Mutating a minibinder against holo-[acyl-carrier-protein] synthase

The target is bacterial holo-[acyl-carrier-protein] synthase.

Target sequence: MILGLGIDLVHIPRVEKAVNRWGEKFLSRVFTSEECSYCLKHKQPAQGLALRFAAKEACSKALGTGMRLGVTWRQMAIAHEPSGKPVLHLSGSALKKATDLGANNWHVSLSHEGEYATAVVIMSGQLVSERKGRSDTILN

Starting binder sequence: MTPREQREADFLELFDFYADYDAFDDAVRIALQQLFGDPGDTSPDPDLGISPEEYAEYRQLALDFQ

Backbone model:
Amino acid sequence: MILGLGIDLVHIPRVEKAVNRWGEKFLSRVFTSEECSYCLKHKQPAQGLALRFAAKEACSKALGTGMRLGVTWRQMAIAHEPSGKPVLHLSGSALKKATDLGANNWHVSLSHEGEYATAVVIMSGQLVSERKGRSDTILN
Amino acid sequence: MTPREQREADFLELFDFYADYDAFDDAVRIALQQLFGDPGDTSPDPDLGISPEEYAEYRQLALDFQ
């Protein structure tokens, strides 16, 4: 069951400008050191950073919180499986909010085209009524 | 440009960036956190060292900017 959904679209040059203008003031607030290390290995790190920025914004929408209620960017980190598949790791308030929704899984997908990066995040789990027991009652 | 004028310009630049993605009051708060917060303090509510009155002045500046 889908318990939350978020999408975001980011202009890659805007993220590049923010990195160039603000450096660590921007990078350390938005990204983990692992995310920065991963992205900065590439010749054009702004694409990877913009994808992650979009993913974190999409995640905050999927949680239904925005960047409020204690939820911060670093609590929503993008990592990769050995296959290269992106995965979303939640910590702190972001993890708590996902758990409060009843989610037990979260999914991320990333894409870019031209100067734009986008991400979608899905929070999945079972409805509270479905978890409470087995019944012949029709679910809403 | 005076130090105050430079801080206001920096704030508006940051606010403009975050306002494309976040709600108005979130963009104001995040811009101020980035401008005044310690980069090493990534907690949700870092100490900004500004008064509630100063916060309100920046918020009004963002309202006028839009």

All structures and outcomes here are computed by a structure prediction model rather than measured, and real binding may differ.

Design 1. What happens when the starting binder, the first parent sequence, receives Q34M in its second helix?

Prediction: Predicted binding is about the same. Gln34 rests against target Lys25 and Phe26, and methionine keeps these contacts while also reaching target Trp22. The added nonpolar contact brings no evident benefit, so the parent sequence stays as it is.

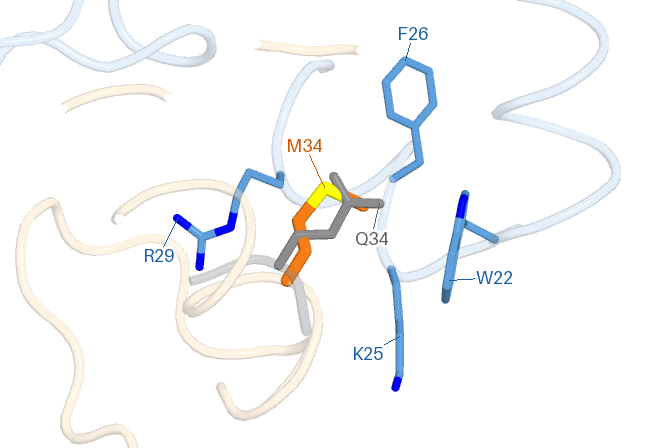
Q34M, with the old side chain in gray, the new one in orange, and target Trp22, Lys25, Phe26 and Arg29 in blue. These views use one predicted model apiece and draw its polar contacts as dashes; a bond that most other predictions lack is treated as absent in the text.

Design 2. How does the binder fare with D41W, in the loop after its second helix?

Prediction: It comes out behind in the prediction. Asp41 only grazes target Arg29, yet with tryptophan the model cannot place the binder reliably. So faint a contact does not explain the loss; perhaps the loop needs a small polar residue to hold its shape.

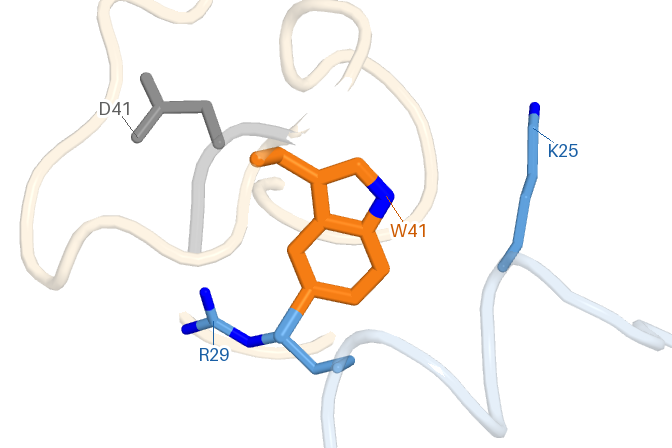
D41W beside target Lys25 and Arg29.

Design 3. What does D22T do in the loop linking the binder's first and second helices?

Prediction: Predicted binding is far weaker. Asp22 lies near target Glu57, so a neutral threonine might be expected to relieve repulsion between like charges. Instead, no dependable binding arrangement emerges. Aspartate often stabilizes turns and helix ends, and such a role may outweigh the repulsion here.

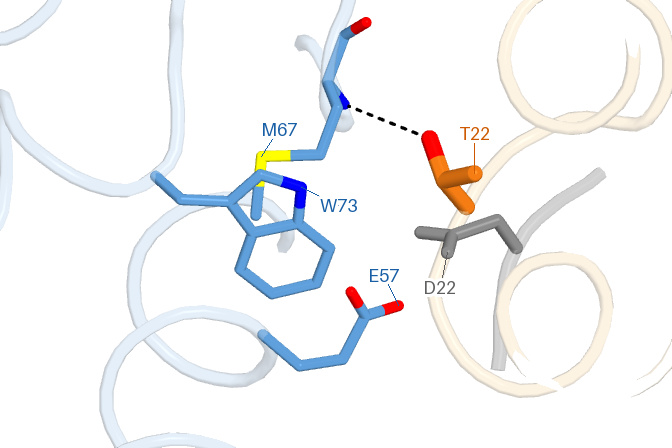
D22T with target Glu57, Met67 and Trp73.

Design 4. D20E lengthens an acidic side chain in the binder's first helix. What follows?

Prediction: The modelled interface improves. Asp20 forms a salt bridge with target Arg14, whereas Glu20 lies against that arginine without one. Target Arg14 also gains a backbone hydrogen bond with binder Phe17 and a hydrogen bond with binder Tyr21. The longer side chain may let the arginine settle where the helix can engage it more fully. D20E joins the parent sequence.

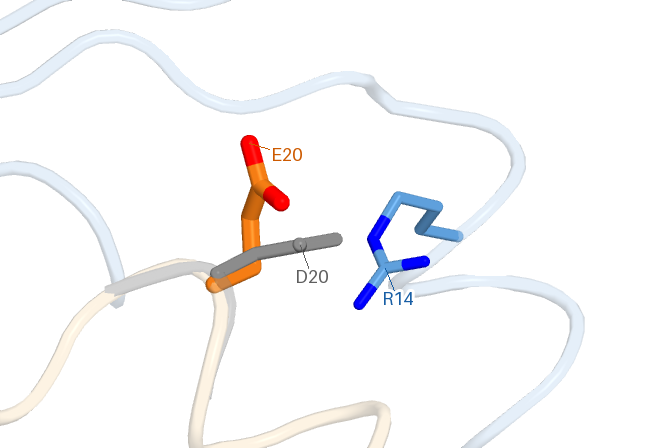
D20E next to target Arg14.

Design 5. With Glu20 in place, what is the effect of D22I in the binder's linking loop?

Prediction: This design is a poorer predicted binder. Isoleucine removes the charge near target Glu57 and touches target Met67 and Trp73. However, binder Tyr18 loses contact with target Phe53, and binder Ile30 with target Met67. The new hydrophobic contacts seem to come at the expense of existing ones.

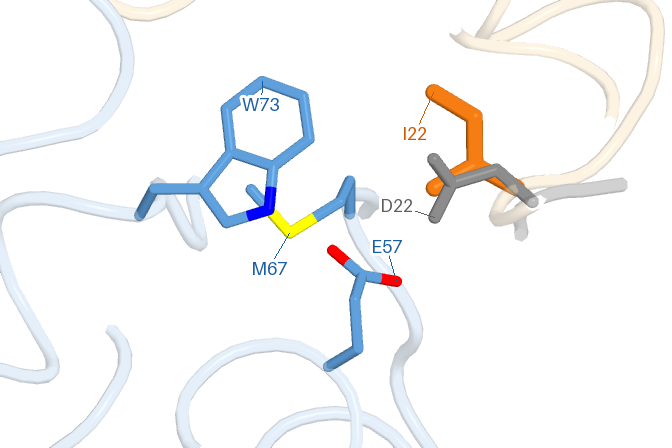
D22I among target Glu57, Met67 and Trp73.

Design 6. What if the same binder position takes a large aromatic residue, through D22W?

Prediction: The mutation is predicted to destabilize the complex greatly. The like-charge pairing with target Glu57 is gone, but the binder's placement becomes too uncertain to assign new contacts. A bulky indole ring may be hard to fit into this turn.

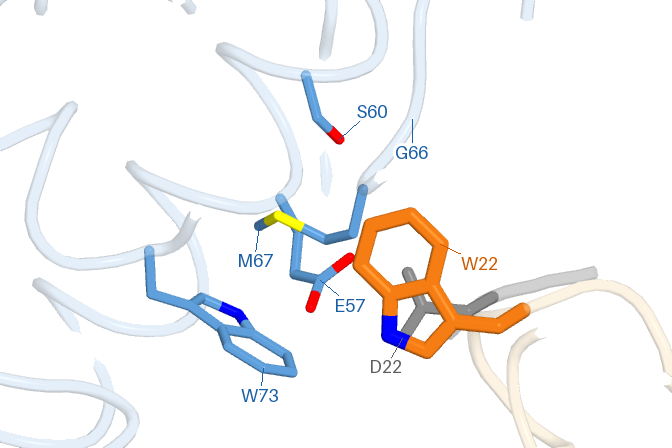
D22W with target Glu57, Ser60, Gly66, Met67 and Trp73.

Design 7. How does D22L, in the same loop, compare with the parent sequence?

Prediction: Predicted binding is weaker. Like isoleucine, leucine reaches target Met67 and Trp73, while binder Tyr18 parts from target Phe53 and binder Ile30 from target Met67. The hydrogen bond from binder Tyr21 to target Arg14 also disappears. Differently branched side chains thus fare alike, suggesting that losing aspartate is the shared problem.

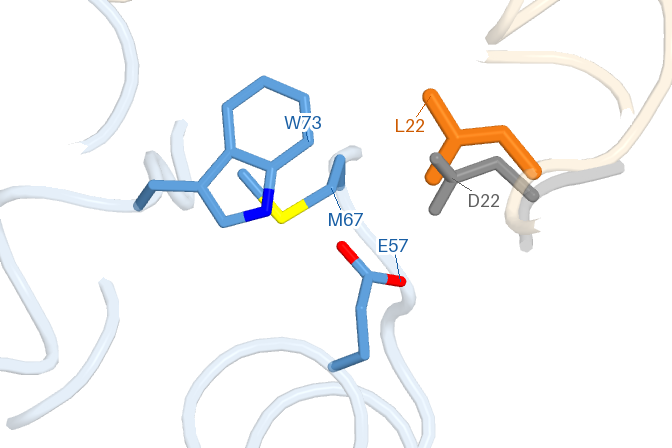
D22L near target Glu57, Met67 and Trp73.

Design 8. Y21W enlarges an aromatic residue at the end of the binder's first helix. How does the complex respond?

Prediction: The modelled interface deteriorates sharply. Tryptophan keeps the tyrosine's contacts with target Val10, Phe53 and Glu57, but hydrogen bonds to target Asp8 instead of Arg14. Binder Phe17 also loses its backbone hydrogen bond with target Arg14 and its contact with target Val15. The larger ring probably disturbs the seating of the helix.

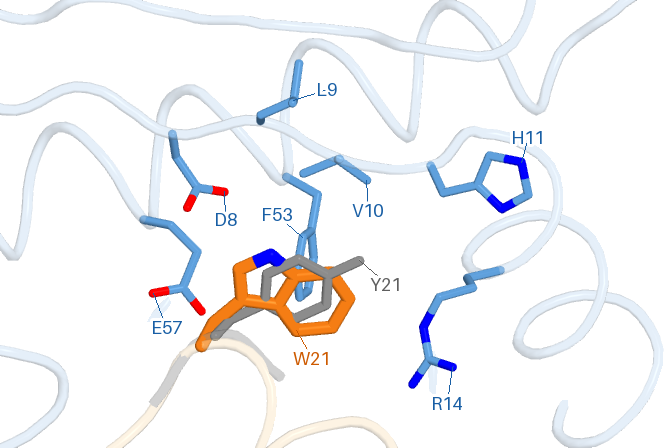
Y21W with target residues including Asp8, Val10, Arg14, Phe53 and Glu57.

Design 9. What comes of Y18F, which removes a hydroxyl group from the binder's first helix?

Prediction: Predicted binding is stronger. Phe18 sits against target Phe26, Phe53 and Trp73, just as Tyr18 does, and elsewhere binder Gln34 and Gly37 gain backbone hydrogen bonds with target Lys25. A plausible reason is that this aromatic patch prefers a ring with no polar group to bury. Y18F is carried forward alongside D20E.

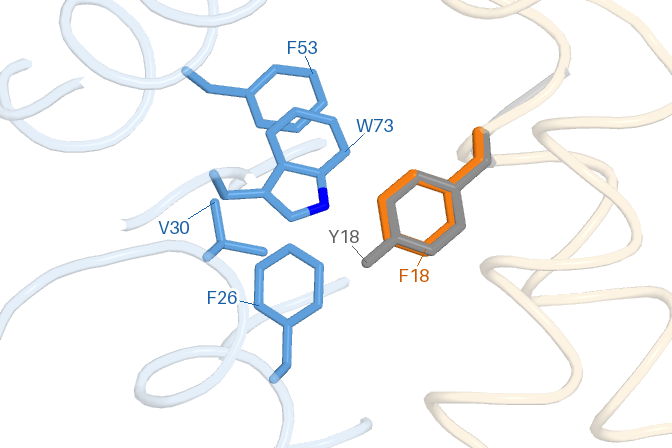
Y18F amid target Phe26, Val30, Phe53 and Trp73.

Design 10. D22E keeps the charge in the binder's linking loop but extends its reach. What is the result?

Prediction: The design comes out behind in the prediction. Glu22 remains near target Glu57 and adds contact with target Met67. Farther away, binder Asp41 loses a backbone hydrogen bond with target Arg29, binder Thr42 shifts from target Arg74 to Thr72, and binder Pro44 leaves target Thr72. Charge alone is apparently insufficient at position 22, so aspartate's short shape probably matters too.

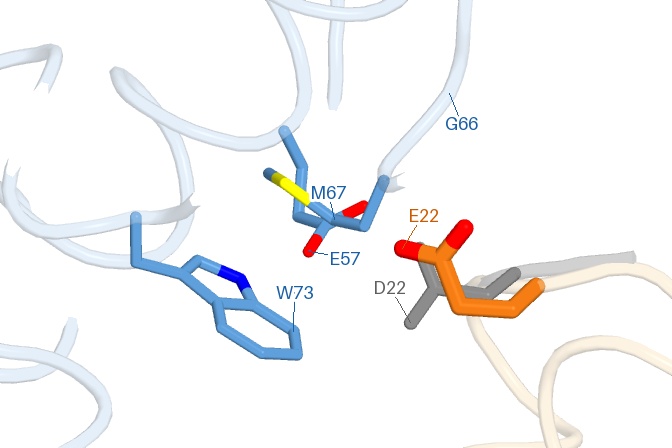
D22E alongside target Glu57, Gly66, Met67 and Trp73.

Design 11. What happens when Y21L puts an aliphatic side chain at the end of the binder's first helix?

Prediction: This is a much poorer predicted binder. Leucine still touches target Phe53 and Glu57, but lacks the tyrosine's contact with target Val10 and hydrogen bond to target Arg14. Binder Glu13 also loses contact with target Trp22. A new salt bridge between binder Glu20 and target Arg14 does not compensate, which suggests that tyrosine's reach and hydroxyl are worth more.

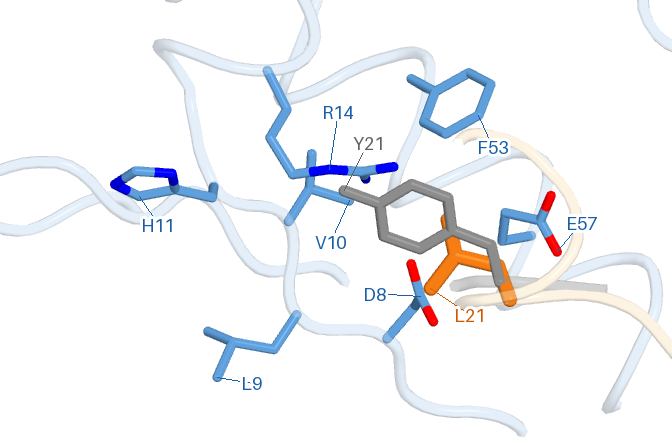
Y21L with target residues including Val10, Arg14, Phe53 and Glu57.

Design 12. How does E13L, a change from acidic to hydrophobic in the binder's first helix, affect the complex?

Prediction: Predicted binding is much weaker. Glu13 lies against target Arg21 and Trp22 and forms a salt bridge with that arginine. With leucine, the model finds no convincing way to dock the binder. Leucine cannot pair with a positive charge, so the missing salt bridge is a likely cause.

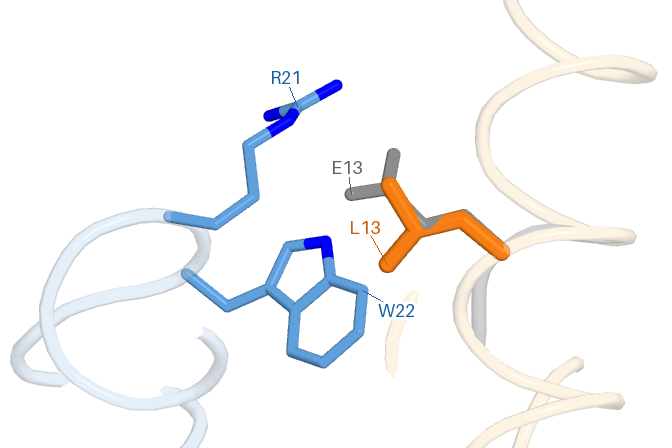
E13L overlaid on the pose of the parent sequence, with target Arg21 and Trp22.

Design 13. What does F17S, which puts a small polar residue in the binder's first helix, do?

Prediction: It is predicted to destabilize the complex severely. Phe17 nestles among target Arg14, Val15, Ala18, Phe26 and Phe53, and shares a backbone hydrogen bond with that arginine. The serine design has no trustworthy bound position, presumably because serine cannot fill this largely hydrophobic site.

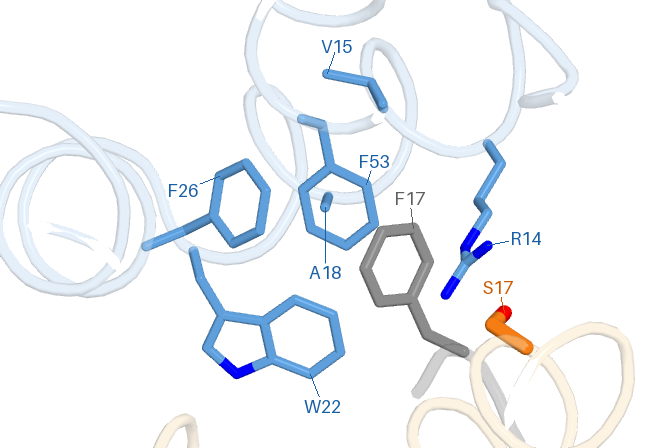
F17S surrounded by target Arg14, Val15, Ala18, Trp22, Phe26 and Phe53.

Design 14. Q34V places a short, branched side chain in the binder's second helix. How does it compare?

Prediction: It comes out far ahead in the prediction. Gln34 touches target Lys25 and Phe26, whereas Val34 touches target Lys25 and Arg29. The backbone hydrogen bonds linking binder residues 34 and 37 to target Lys25 are lost. Since methionine makes little difference in the starting binder, compact shape may count for more than hydrophobicity alone. Q34V enters the parent sequence with Y18F and D20E.

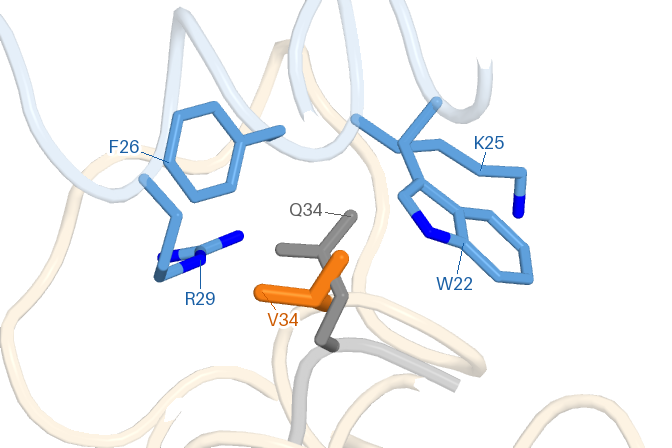
Q34V facing target Trp22, Lys25, Phe26 and Arg29.

Design 15. What is the effect of D10Y, earlier in the binder's first helix?

Prediction: The modelled interface deteriorates. Asp10 forms a salt bridge with target Arg21 and touches target Trp22. Tyrosine contacts both residues but gives up the charge pairing, which appears more valuable here than a ring laid against the arginine.

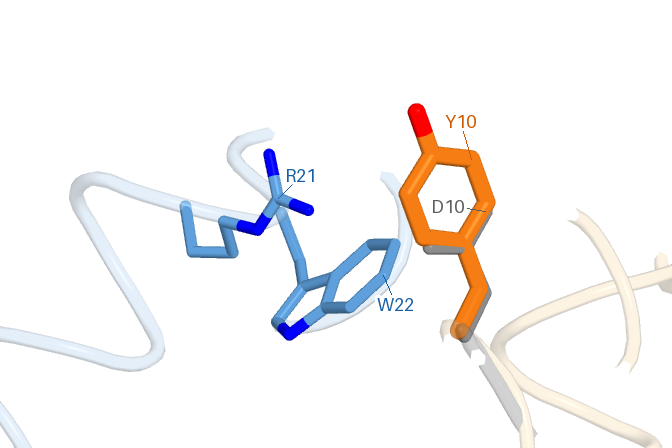
D10Y beside target Arg21 and Trp22.

Design 16. F18N exchanges a ring for an amide in the binder's first helix. What follows?

Prediction: The design falls far behind in the prediction. Phe18 fits against target Phe26, Phe53 and Trp73, but with asparagine the model is unsure where the binder sits. Together with the result for Y18F, this points to a preference for a large, wholly nonpolar side chain.

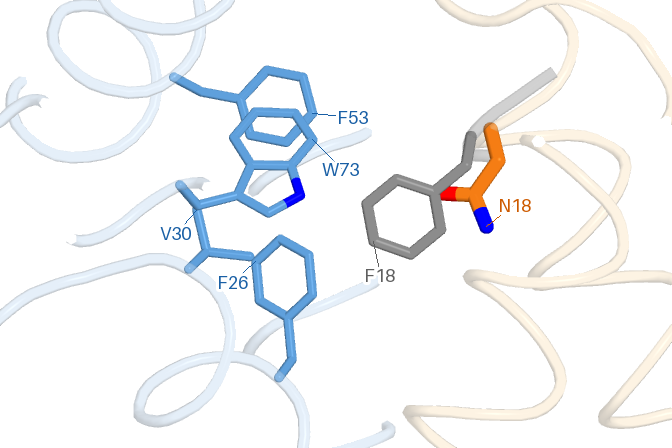
F18N with target Phe26, Val30, Phe53 and Trp73.

Design 17. How does the binder respond to D41L, in the loop following its second helix?

Prediction: Predicted binding is far weaker. Leu41 keeps the backbone hydrogen bond that Asp41 makes with target Arg29, but binder Asp38 loses its own backbone bond to that arginine. As with D41W, the effect may be indirect, with aspartate helping to shape the loop that presents these backbone groups.

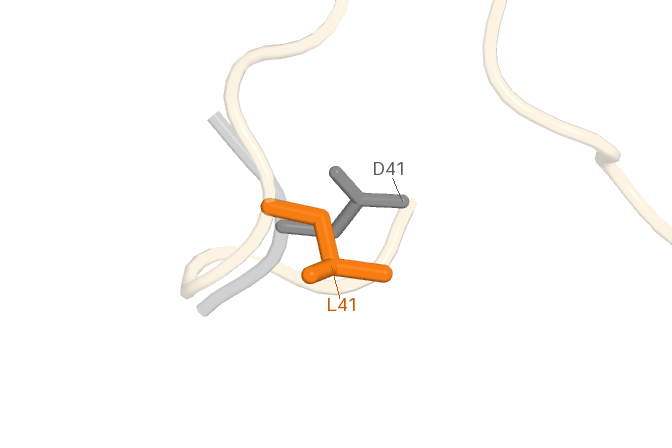
D41L, with no target residue near enough to be shown.

Design 18. What does Y21L in the first helix do now that the parent sequence carries Val34?

Prediction: The design is a poorer predicted binder. Leu21 retains contact only with target Glu57, losing target Val10, Phe53 and the hydrogen bond to Arg14. Binder Asp16 also loses its backbone bond with target Arg14, and binder Ile30 trades target Met67 for target Arg29. Binder Glu20 gains a salt bridge with target Arg14 and binder Phe18 reaches target Val30, but these additions again seem unable to replace the tyrosine.

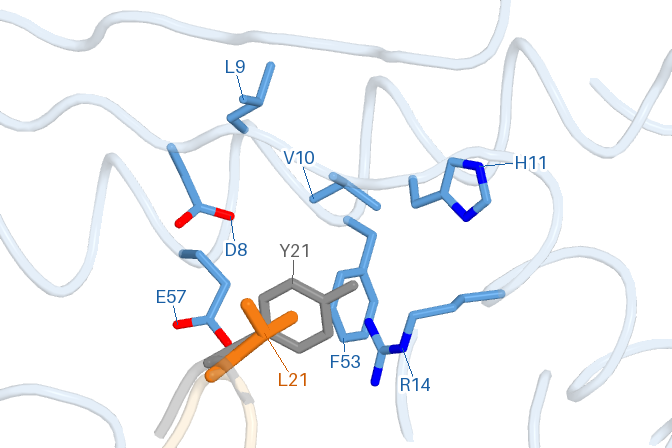
Y21L in the Val34 binder, with target residues including Val10, Arg14, Phe53 and Glu57.

Design 19. L35I moves a side-chain branch point in the binder's second helix. What is the outcome?

Prediction: The mutation is predicted to destabilize the complex. Either residue makes a backbone hydrogen bond with target Lys25, and with isoleucine, binder Phe18 additionally touches target Val30. The contacts do not explain the decline.

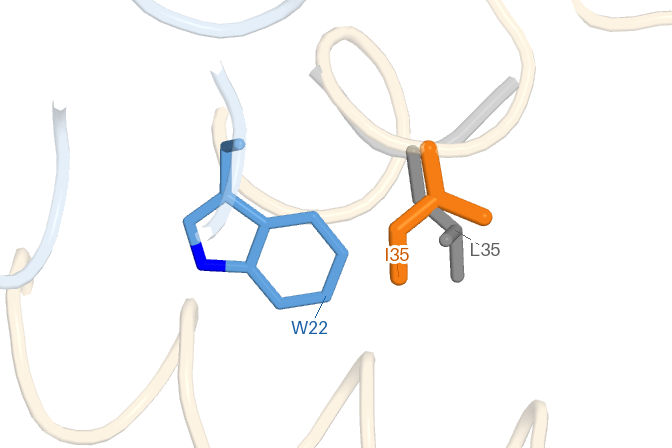
L35I near target Trp22.

The best sequence overall is that of design 14, which carries Y18F, D20E and Q34V. It is a far better predicted binder than the starting sequence, and its interface is modelled with confidence.

Final binder sequence: MTPREQREADFLELFDFFAEYDAFDDAVRIALQVLFGDPGDTSPDPDLGISPEEYAEYRQLALDFQ

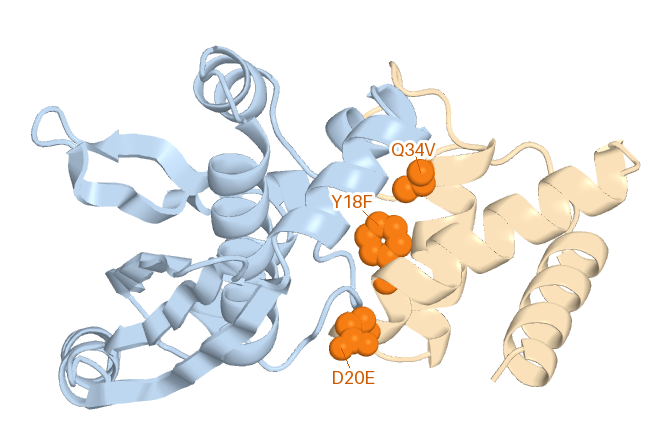
The whole final complex, with the target in pale blue, the binder in pale orange, and the side chains changed by Y18F, D20E and Q34V as orange spheres.

Against this target, the predictions favor an aromatic face on the binder's first helix. Binder Phe17 and Phe18 supply nonpolar rings to the patch around target Phe26, Phe53 and Trp73, while binder Tyr21 reaches target Val10 and hydrogen bonds to target Arg14. Acidic residues flank these rings: binder Asp10 and Glu13 pair with target Arg21, and glutamate is preferred over aspartate at binder position 20, beside target Arg14.

Beyond that helix, the predictions favor a compact valine at binder position 34, against target Lys25 and Arg29, and leucine over isoleucine at position 35. They also favor keeping binder Asp22 and Asp41, possibly for loop shape, since every replacement tried weakens predicted binding.

The binder changes to avoid, on these predictions, are small polar residues at 17 or 18, leucine or tryptophan at 21, loss of the negative charge at 10 or 13, and bulky hydrophobic residues in place of Asp22 or Asp41, even when they offer new contacts.